The target is a bacterial anti-sigma factor antagonist.

Target sequence: MELNTNLENDVLIIEIIGHLDTVTAPVYEKKMLELMADNQLFAADCSQLDYVSSSGLRVLLMTLKTITNKGGKFILYGLQEPVLEVFKICRFDNLFSIVADKEAALQQIND

Starting nanobody, numbered sequentially along the chain: EVQLVESGGGVVQPGGSLRLSCVASRITFPPLAMAWYRQTPGNQRDWLATITVLGDTEYADSVKGRFTVSRDNAKNTVYLQMNSLRPEDTALYYCRDVLDNYWGQGTLVTVSS

Computed backbone of the complex, before any changes:
């Protein structure tokens, strides 16, 4: 799993690449804790997120809760269909803000 | 590896109530989605209810209003409260971890008239 970052107009773009599973979830958590200390607005590029386990869903949920409690926003875009199906099992598709692409994510953050 | 154990089944008269339990063990966090199913001989397992880690619930039409699913994440336990039981509710009842696809061994409920 790779996690790349790029700051655009006060929005931190997080590119999540590969698998978010029991092995990689702790690496994700540690990095996101550091980023959330200095940022409140996040857009996650999920277009190269190929797999999410239940452990992966748990750390995504914790990210959403932490950011929201600080008054920020956490928007996901580009989710692949197999991953979106996993979100739907837990009704996470109703909980997370999920949009098609980066432009939609940046527009929704400004709303 | 997650282990699920159902309990609380038994024999009850029509109109009676039972509460089933499903205890999850060997887990590092509460299962994100748990469901109850039942099965009669010769038939497929029928979905009854689902509860998410957030407490969202969904019910099959056949049991809505009579059955209530709930959970206690501190005990890693999911419950099925069954009220106004009917003879057609007689079945083997299973819990399932939906995302990781683990099943319990089932608990038998018999509603005799």
């Amino acid at each position: 799993m790779e996690l790349n970052t790029n700051l655009e107009n006060d929005v931190l773009i997080i590119e999540i690449i590969g698998h978010l599973d029991t092995v990689t979830a702790p690496v994700y958590e540690k990095k996101m804790l550091e980023l959330m200390a200095d940022n409140q607005l996040f857009a996650a590029d999920c277009s190269q997120l190929d797999y999410v386990s239940s452990s992966g869903l748990r750390v995504l949920l914790m990210t959403l809760k932490t950011i929201t409690n600080k008054g920020g926003k956490f928007i996901l875009y580009g989710l692949q269909e197999p991953v979106l199906e996993v979100f739907k099992i837990c009704r996470f598709d109703n909980l997370f803000s999920i949009v098609a692409d980066k432009e939609a994510a940046l527009q929704q953050i400004n709303d | 590896e997650v282990q699920l154990v159902e309990s609380g089944g038994g024999v009850v008269q029509p109109g009676g109530s039972l509460r089933l339990s499903c205890v999850a063990s060997r887990i590092t966090f509460p299962p994100l989605a748990m469901a109850w199913y039942r099965q009669t001989p010769g038939n497929q397992r029928d979905w009854l209810a689902t509860i998410t880690v957030l407490g969202d619930t969904e019910y099959a039409d056949s049991v809505k209003g009579r059955f209530t699913v709930s959970r206690d994440n501190a005990k890693n336990t999911v419950y099925l409260q069954m009220n106004s039981l009917r003879p057609e509710d007689t079945a083997l009842y299973y819990c399932r971890d939906v995302l990781d696809n683990y099943w319990g061994q089932g608990t038998l409920v018999t509603v005799s008239s």

All structures and effects on binding here are computational predictions, not measurements.

Q: The binder's D100, in CDR3, hydrogen-bonds to the target's S54. What does D100L do to predicted binding?

A: It becomes far weaker, and the mutant has no reliable pose. Leucine cannot hydrogen-bond through its side chain, so the loop probably loses a polar anchor.

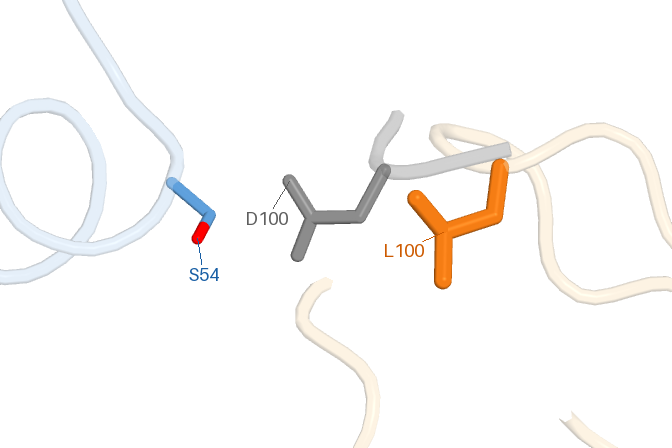
D100L beside the target's S54, with the old side chain gray, the new one orange and target residues blue. The close-ups each come from a single predicted structure, whose polar contacts are dashed; only those that persist from model to model count as bonds in the text.

Q: V98, also in CDR3, rests against the target's I89. Is the nanobody a worse binder after V98F?

A: Yes, it is predicted to bind far worse, with no dependable placement on the target. A rigid aromatic ring may be hard to fit beside I89.

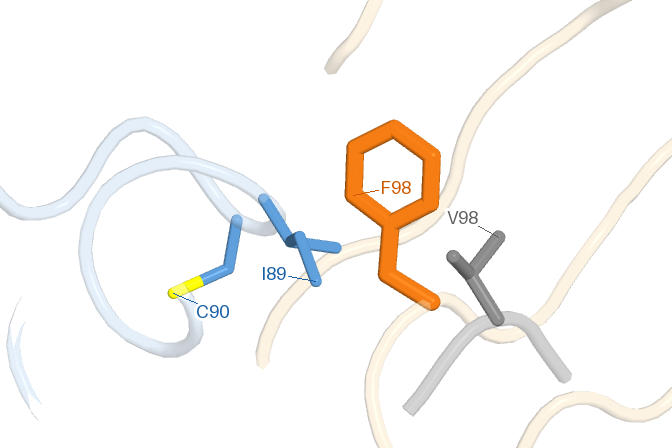
V98F with the target's I89 and C90.

Q: In CDR2, the binder's L54 packs against the target's L95. Does L54Y improve predicted binding?

A: No, it makes it much worse, and the docking becomes uncertain. Tyrosine may be too broad and stiff for the space leucine occupies.

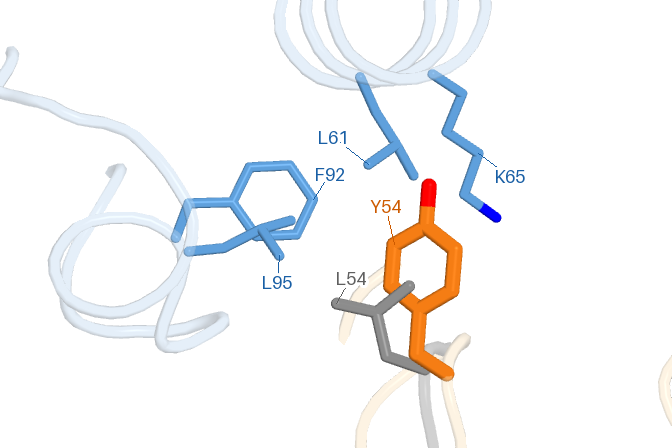
L54Y, laid onto the earlier design's pose, with the target's L61, K65, F92 and L95.

Q: In CDR1, F29 lies against the target's S54, S55 and R58, while A33 grazes its I89 and C90. Is F29E+A33Y at least as good as the best design so far, still the starting one?

A: No, its predicted binding falls far short, and no clear pose emerges. Glutamate gives up the ring's packing surface and tyrosine may crowd the interface, but either could be responsible.

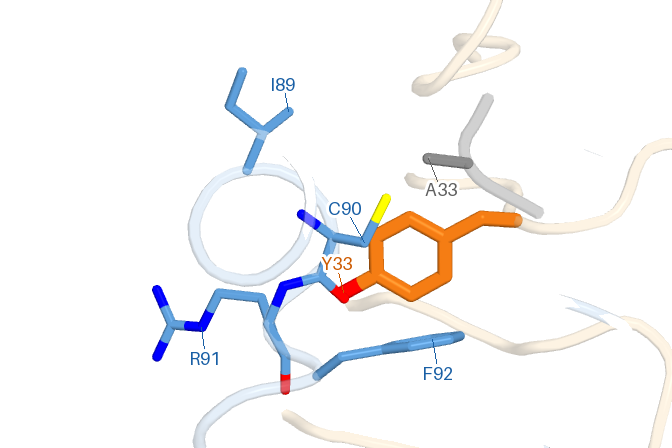
A33Y with the target's I89, C90, R91 and F92.

Q: A33 brushes the target's I89 and C90, and T52 in CDR2 packs against that same cysteine. What consequence does A33L+T52I have?

A: Predicted binding becomes much weaker, and the complex is poorly defined. Enlarging both side chains may overfill the space around C90.

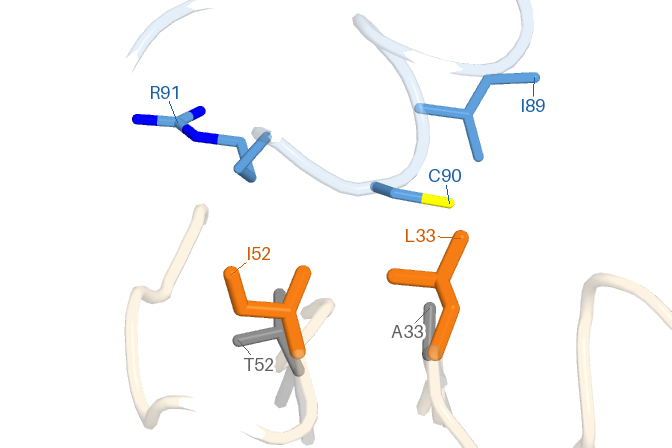
A33L+T52I with the target's I89, C90 and R91.

Q: The binder's F29 covers the target's S54, S55 and R58, and its L54 meets the target's L95. Does F29P+L54P make a worse binder?

A: Yes, a far worse one by prediction, without a trustworthy pose. Proline offers less packing surface and restricts the backbone, so either loop could be distorted.

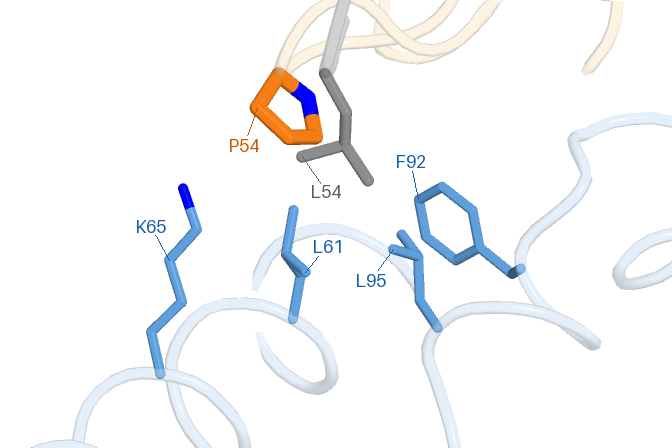
L54P with the target's L61, K65, F92 and L95.

Q: A33 makes only light contact with the target's I89 and C90. Does A33L on its own improve binding?

A: No, it is predicted to make binding worse, and the pose is again uncertain. Position 33 seems to have little spare room. The loss is smaller than with A33L+T52I, suggesting that isoleucine adds a penalty in that pair.

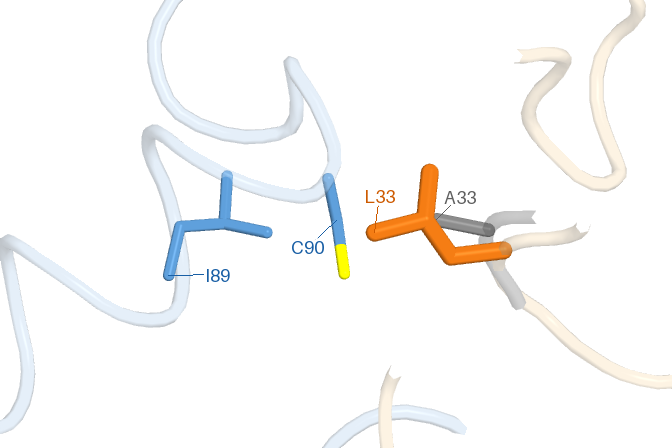
A33L with the target's I89 and C90.

Q: V98 sits against the target's I89. If I need a binder at least as good as the best design so far, does V98R clear that bar?

A: Yes, it surpasses it in predicted binding and is carried forward. R98 still packs against I89, the binder's A33 settles onto I89 too, and its L99 loses contact with the target's C90. Unlike phenylalanine, arginine can bend, perhaps laying its carbon chain on I89 while its charge stays in water.

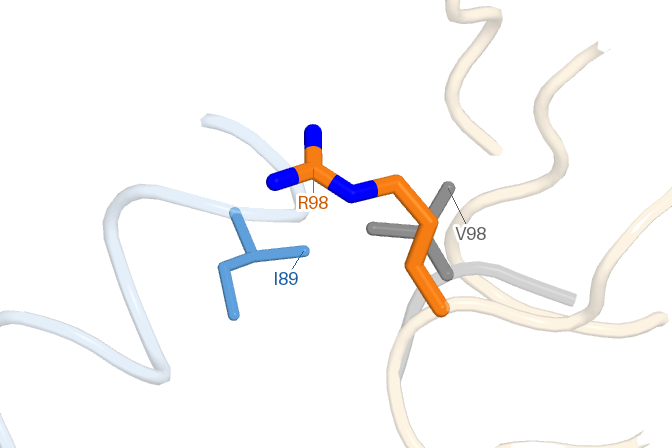
V98R with the target's I89.

Q: L32 in CDR1 packs against the target's S54 and L57, and D100 hydrogen-bonds to that serine. How does L32F+D100G affect binding?

A: Predicted binding weakens sharply, and no convincing pose remains. Glycine removes the hydrogen-bonding side chain, echoing D100L, though the larger ring at 32 may also contribute.

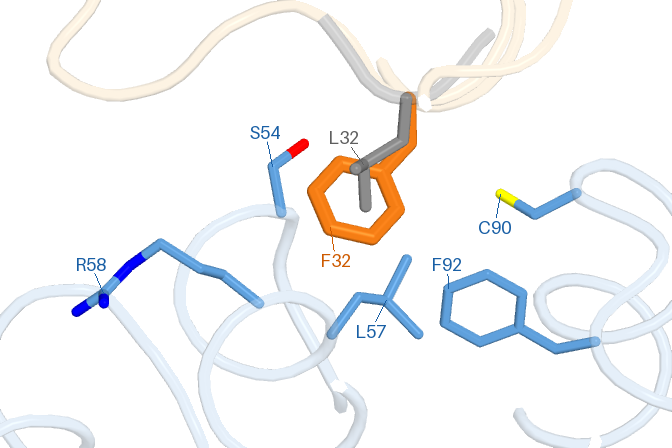
L32F with the target's S54, L57, R58, C90 and F92.

Q: The binder's T57, in CDR2, only skims the target's R91. Is binding worse after T57S?

A: No, it is predicted to be about the same, and T57 stays. Serine skims R91 too, so the missing methyl group probably does little at this edge of the interface.

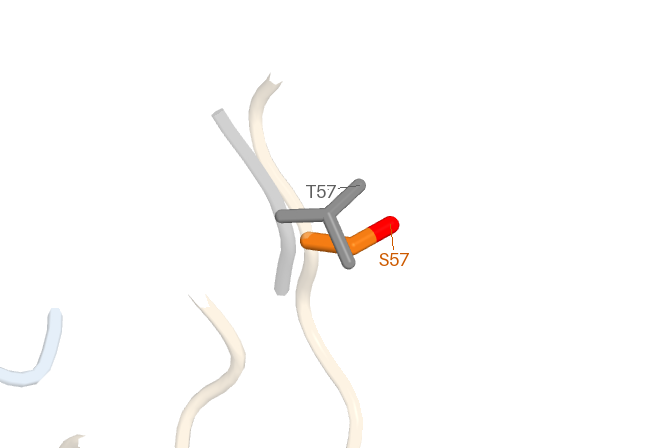
T57S, with no target residue close enough to be drawn.

Q: F29 packs against the target's S54, S55 and R58. Does F29W improve predicted binding?

A: No, it is roughly neutral, and F29 is kept. Tryptophan retains S55 and R58 but lets go of S54. Either flat ring can apparently lie along the arginine, with no benefit from extra size.

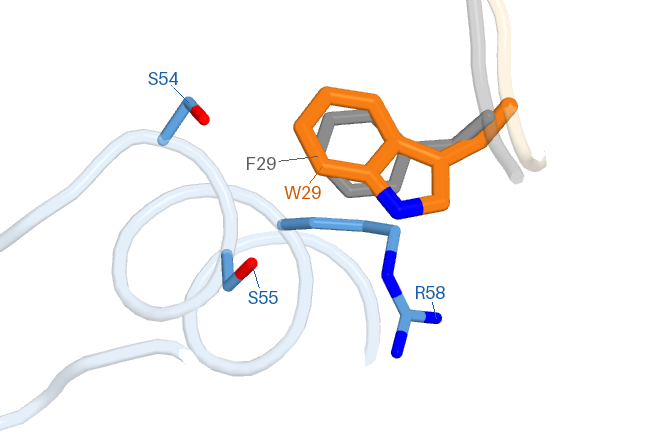
F29W with the target's S54, S55 and R58.

Q: T52 rests on the target's C90. Does T52V at least match the best design so far, which carries V98R?

A: Yes, it is predicted to bind better, and it is adopted. Valine keeps the C90 contact and nearly the same shape, replacing a hydroxyl with a methyl group. That likely suits the largely nonpolar cysteine without demanding more room.

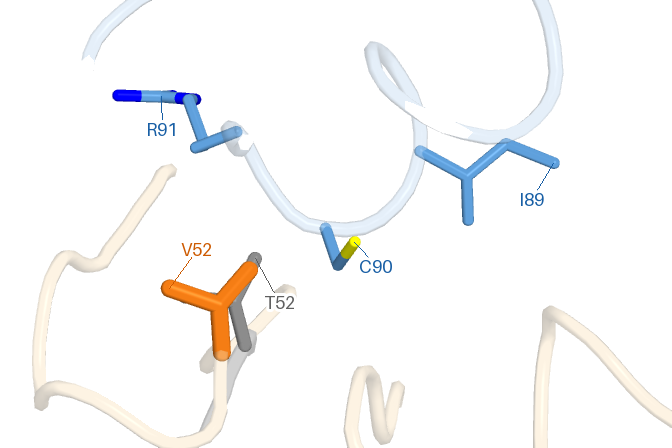
T52V with the target's I89, C90 and R91.

Q: In CDR2, V53 has no consistent contact with the target, and L54 packs against the target's L95. What follows from V53I+L54Q?

A: Predicted binding becomes stronger, and both substitutions join V98R and T52V. I53 lightly touches the target's L61 and F92, while Q54 trades the L95 contact for hydrogen bonds to the backbone of its C90 and R91. The binder's F29 loses the target's S54 and S55, and L32 also leaves that S54. The new bonds may outweigh these losses, but this mutant cannot divide the credit between its substitutions.

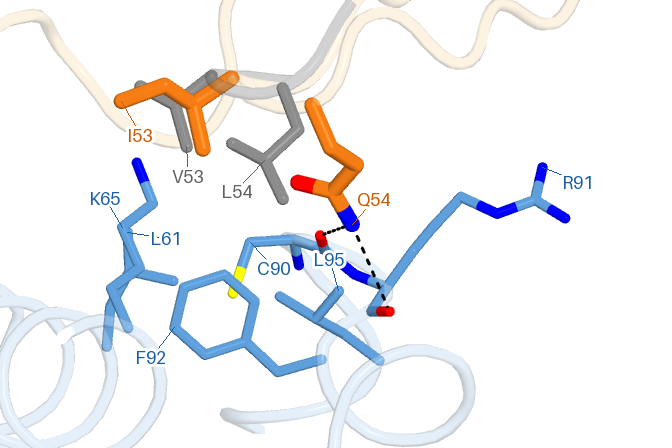
V53I+L54Q with the target's L61, K65, C90, R91, F92 and L95.

Q: V52 now packs against the target's C90 and R91. Is the nanobody a worse binder after the reversion V52T?

A: Yes, it is predicted to bind worse, so valine stays. Threonine keeps those contacts, but Q54 loses its hydrogen bond to the R91 backbone and packs against the target's L95, while F29 regains the target's S54 and S55. A nonpolar residue at 52 seems preferable again, and may help position Q54.

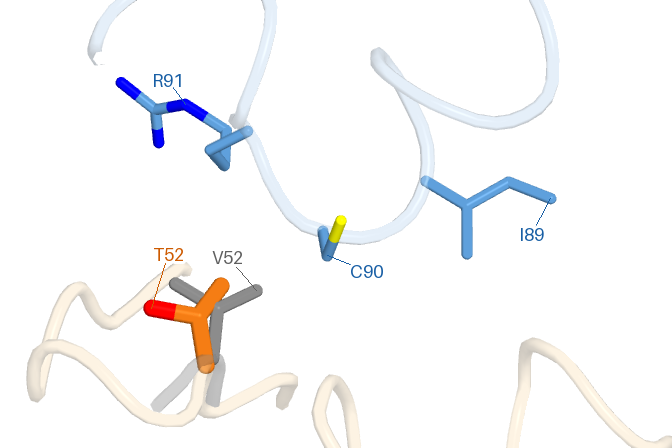
V52T with the target's I89, C90 and R91.

Q: I53 lightly touches the target's L61 and F92. Does I53L improve binding?

A: No, predicted binding gets worse. Leucine grazes only L61, and the binder's L99 loses contact with the target's S54. The two side chains are isomers, so shape probably matters: isoleucine branches nearer the backbone and may steady the loop.

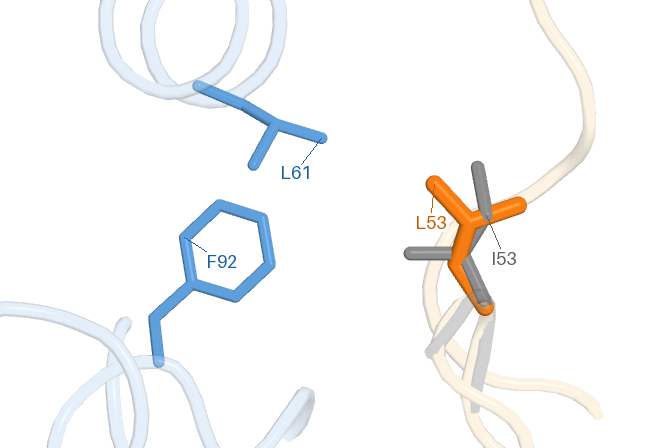
I53L with the target's L61 and F92.

Q: L32 now sits against the target's L57 and F92, and D100 still hydrogen-bonds to the target's S54. Does L32K+D100N measure up to the best design so far?

A: No, it is predicted to fall far short, and its pose is unresolved. Lysine would bring a charge to a hydrophobic patch, while asparagine may be a weaker partner for the serine than aspartate. Their effects cannot be separated here.

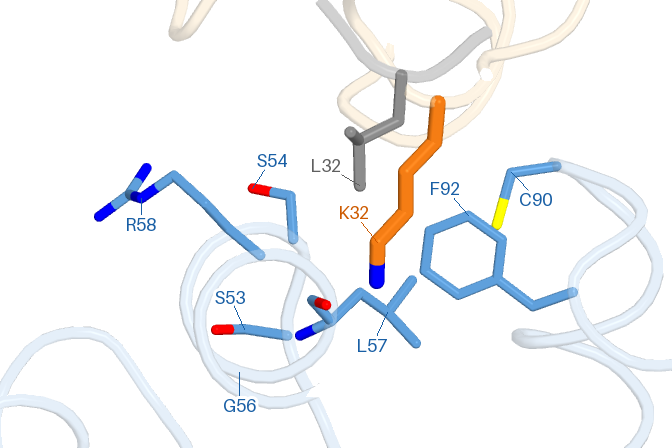
L32K, laid onto the earlier design's pose, with the target's S53, S54, G56, L57, R58, C90 and F92.

Q: L99 in CDR3 packs against the target's S54, L57 and I89. What does L99D do to binding?

A: It becomes far weaker in the prediction, which no longer places the binder with any certainty. Aspartate probably sacrifices hydrophobic packing and pays heavily to shed water beside L57 and I89.

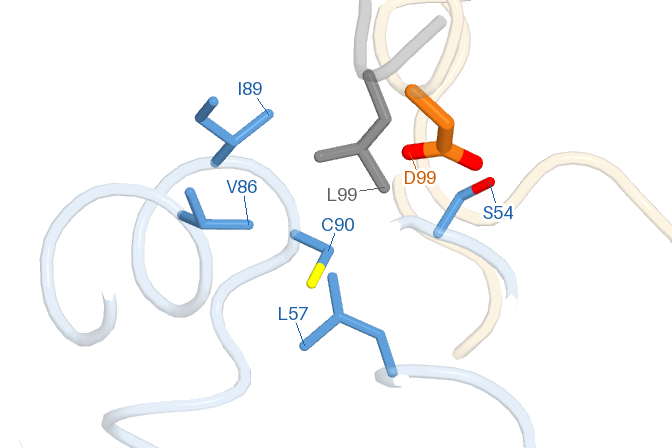
L99D, laid onto the earlier design's pose, with the target's S54, L57, V86, I89 and C90.

Q: V52 lies against the target's C90 and R91. Does V52Y leave a worse binder than the best design so far?

A: Yes, its predicted binding is worse. Tyrosine keeps those contacts, but Q54 loses its backbone hydrogen bonds to C90 and R91, and A33 comes off the target's I89. Renewed packing of F29 on the target's S54 and S55, and of Q54 on its L95, does not compensate. The bulky ring likely nudges its neighbors out of place.

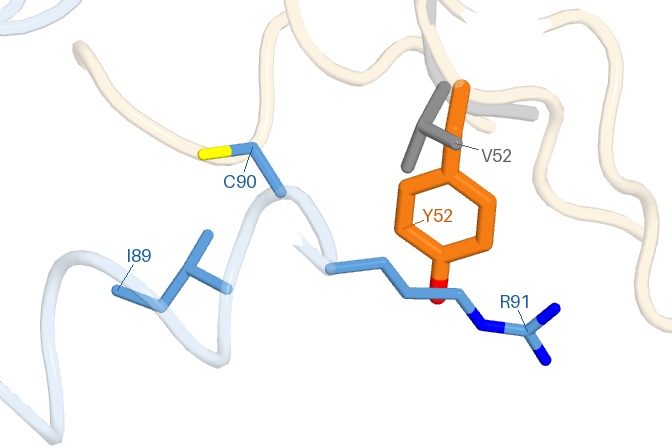
V52Y with the target's I89, C90 and R91.

The best design overall carries T52V+V53I+L54Q+V98R. It is predicted to bind far better than the starting nanobody, with a confidently modelled interface.

Final sequence: EVQLVESGGGVVQPGGSLRLSCVASRITFPPLAMAWYRQTPGNQRDWLATIVIQGDTEYADSVKGRFTVSRDNAKNTVYLQMNSLRPEDTALYYCRDRLDNYWGQGTLVTVSS

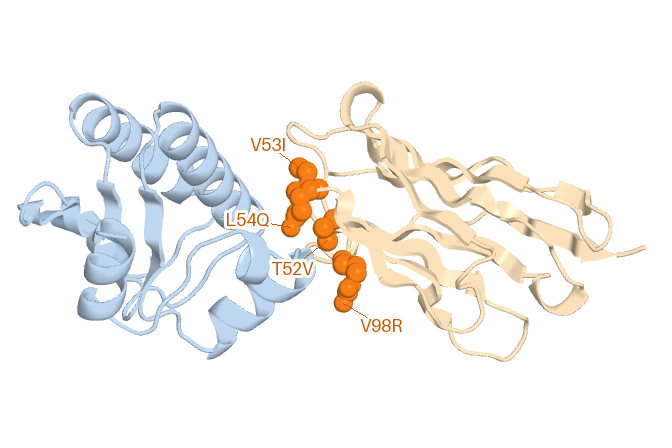
The whole final complex, with the target pale blue, the binder pale orange and the side chains that differ from the start as orange spheres.

On this target, the predictions favor close nonpolar packing on the helical residues L57, I89, C90 and F92, flanked by hydrogen bonds. The binder's L32 covers L57 and F92, and its L99 covers S54, L57 and I89. A small residue suits binder position 33, against I89 and C90, and a compact nonpolar valine suits 52, against C90 and the loop residue R91. At 29, phenylalanine or tryptophan can lie against the target's R58.

For polar contacts, the predictions favor keeping D100 opposite the target's S54 and placing glutamine at binder position 54, introduced together with I53, to reach the backbone of C90 and R91. The binder's D56 also packs against R91. Isoleucine fares better than leucine at 53, arginine does best of the residues tried at 98, and 57 accepts threonine or serine.

The predictions argue against extra bulk at 33 or 52, tyrosine at 54, phenylalanine at 98, aspartate at 99 and leucine at 100. Glutamate at 29, prolines at 29 and 54, phenylalanine or lysine at 32, and glycine or asparagine at 100 also warrant caution, though each fares badly only as part of a pair and is untested alone.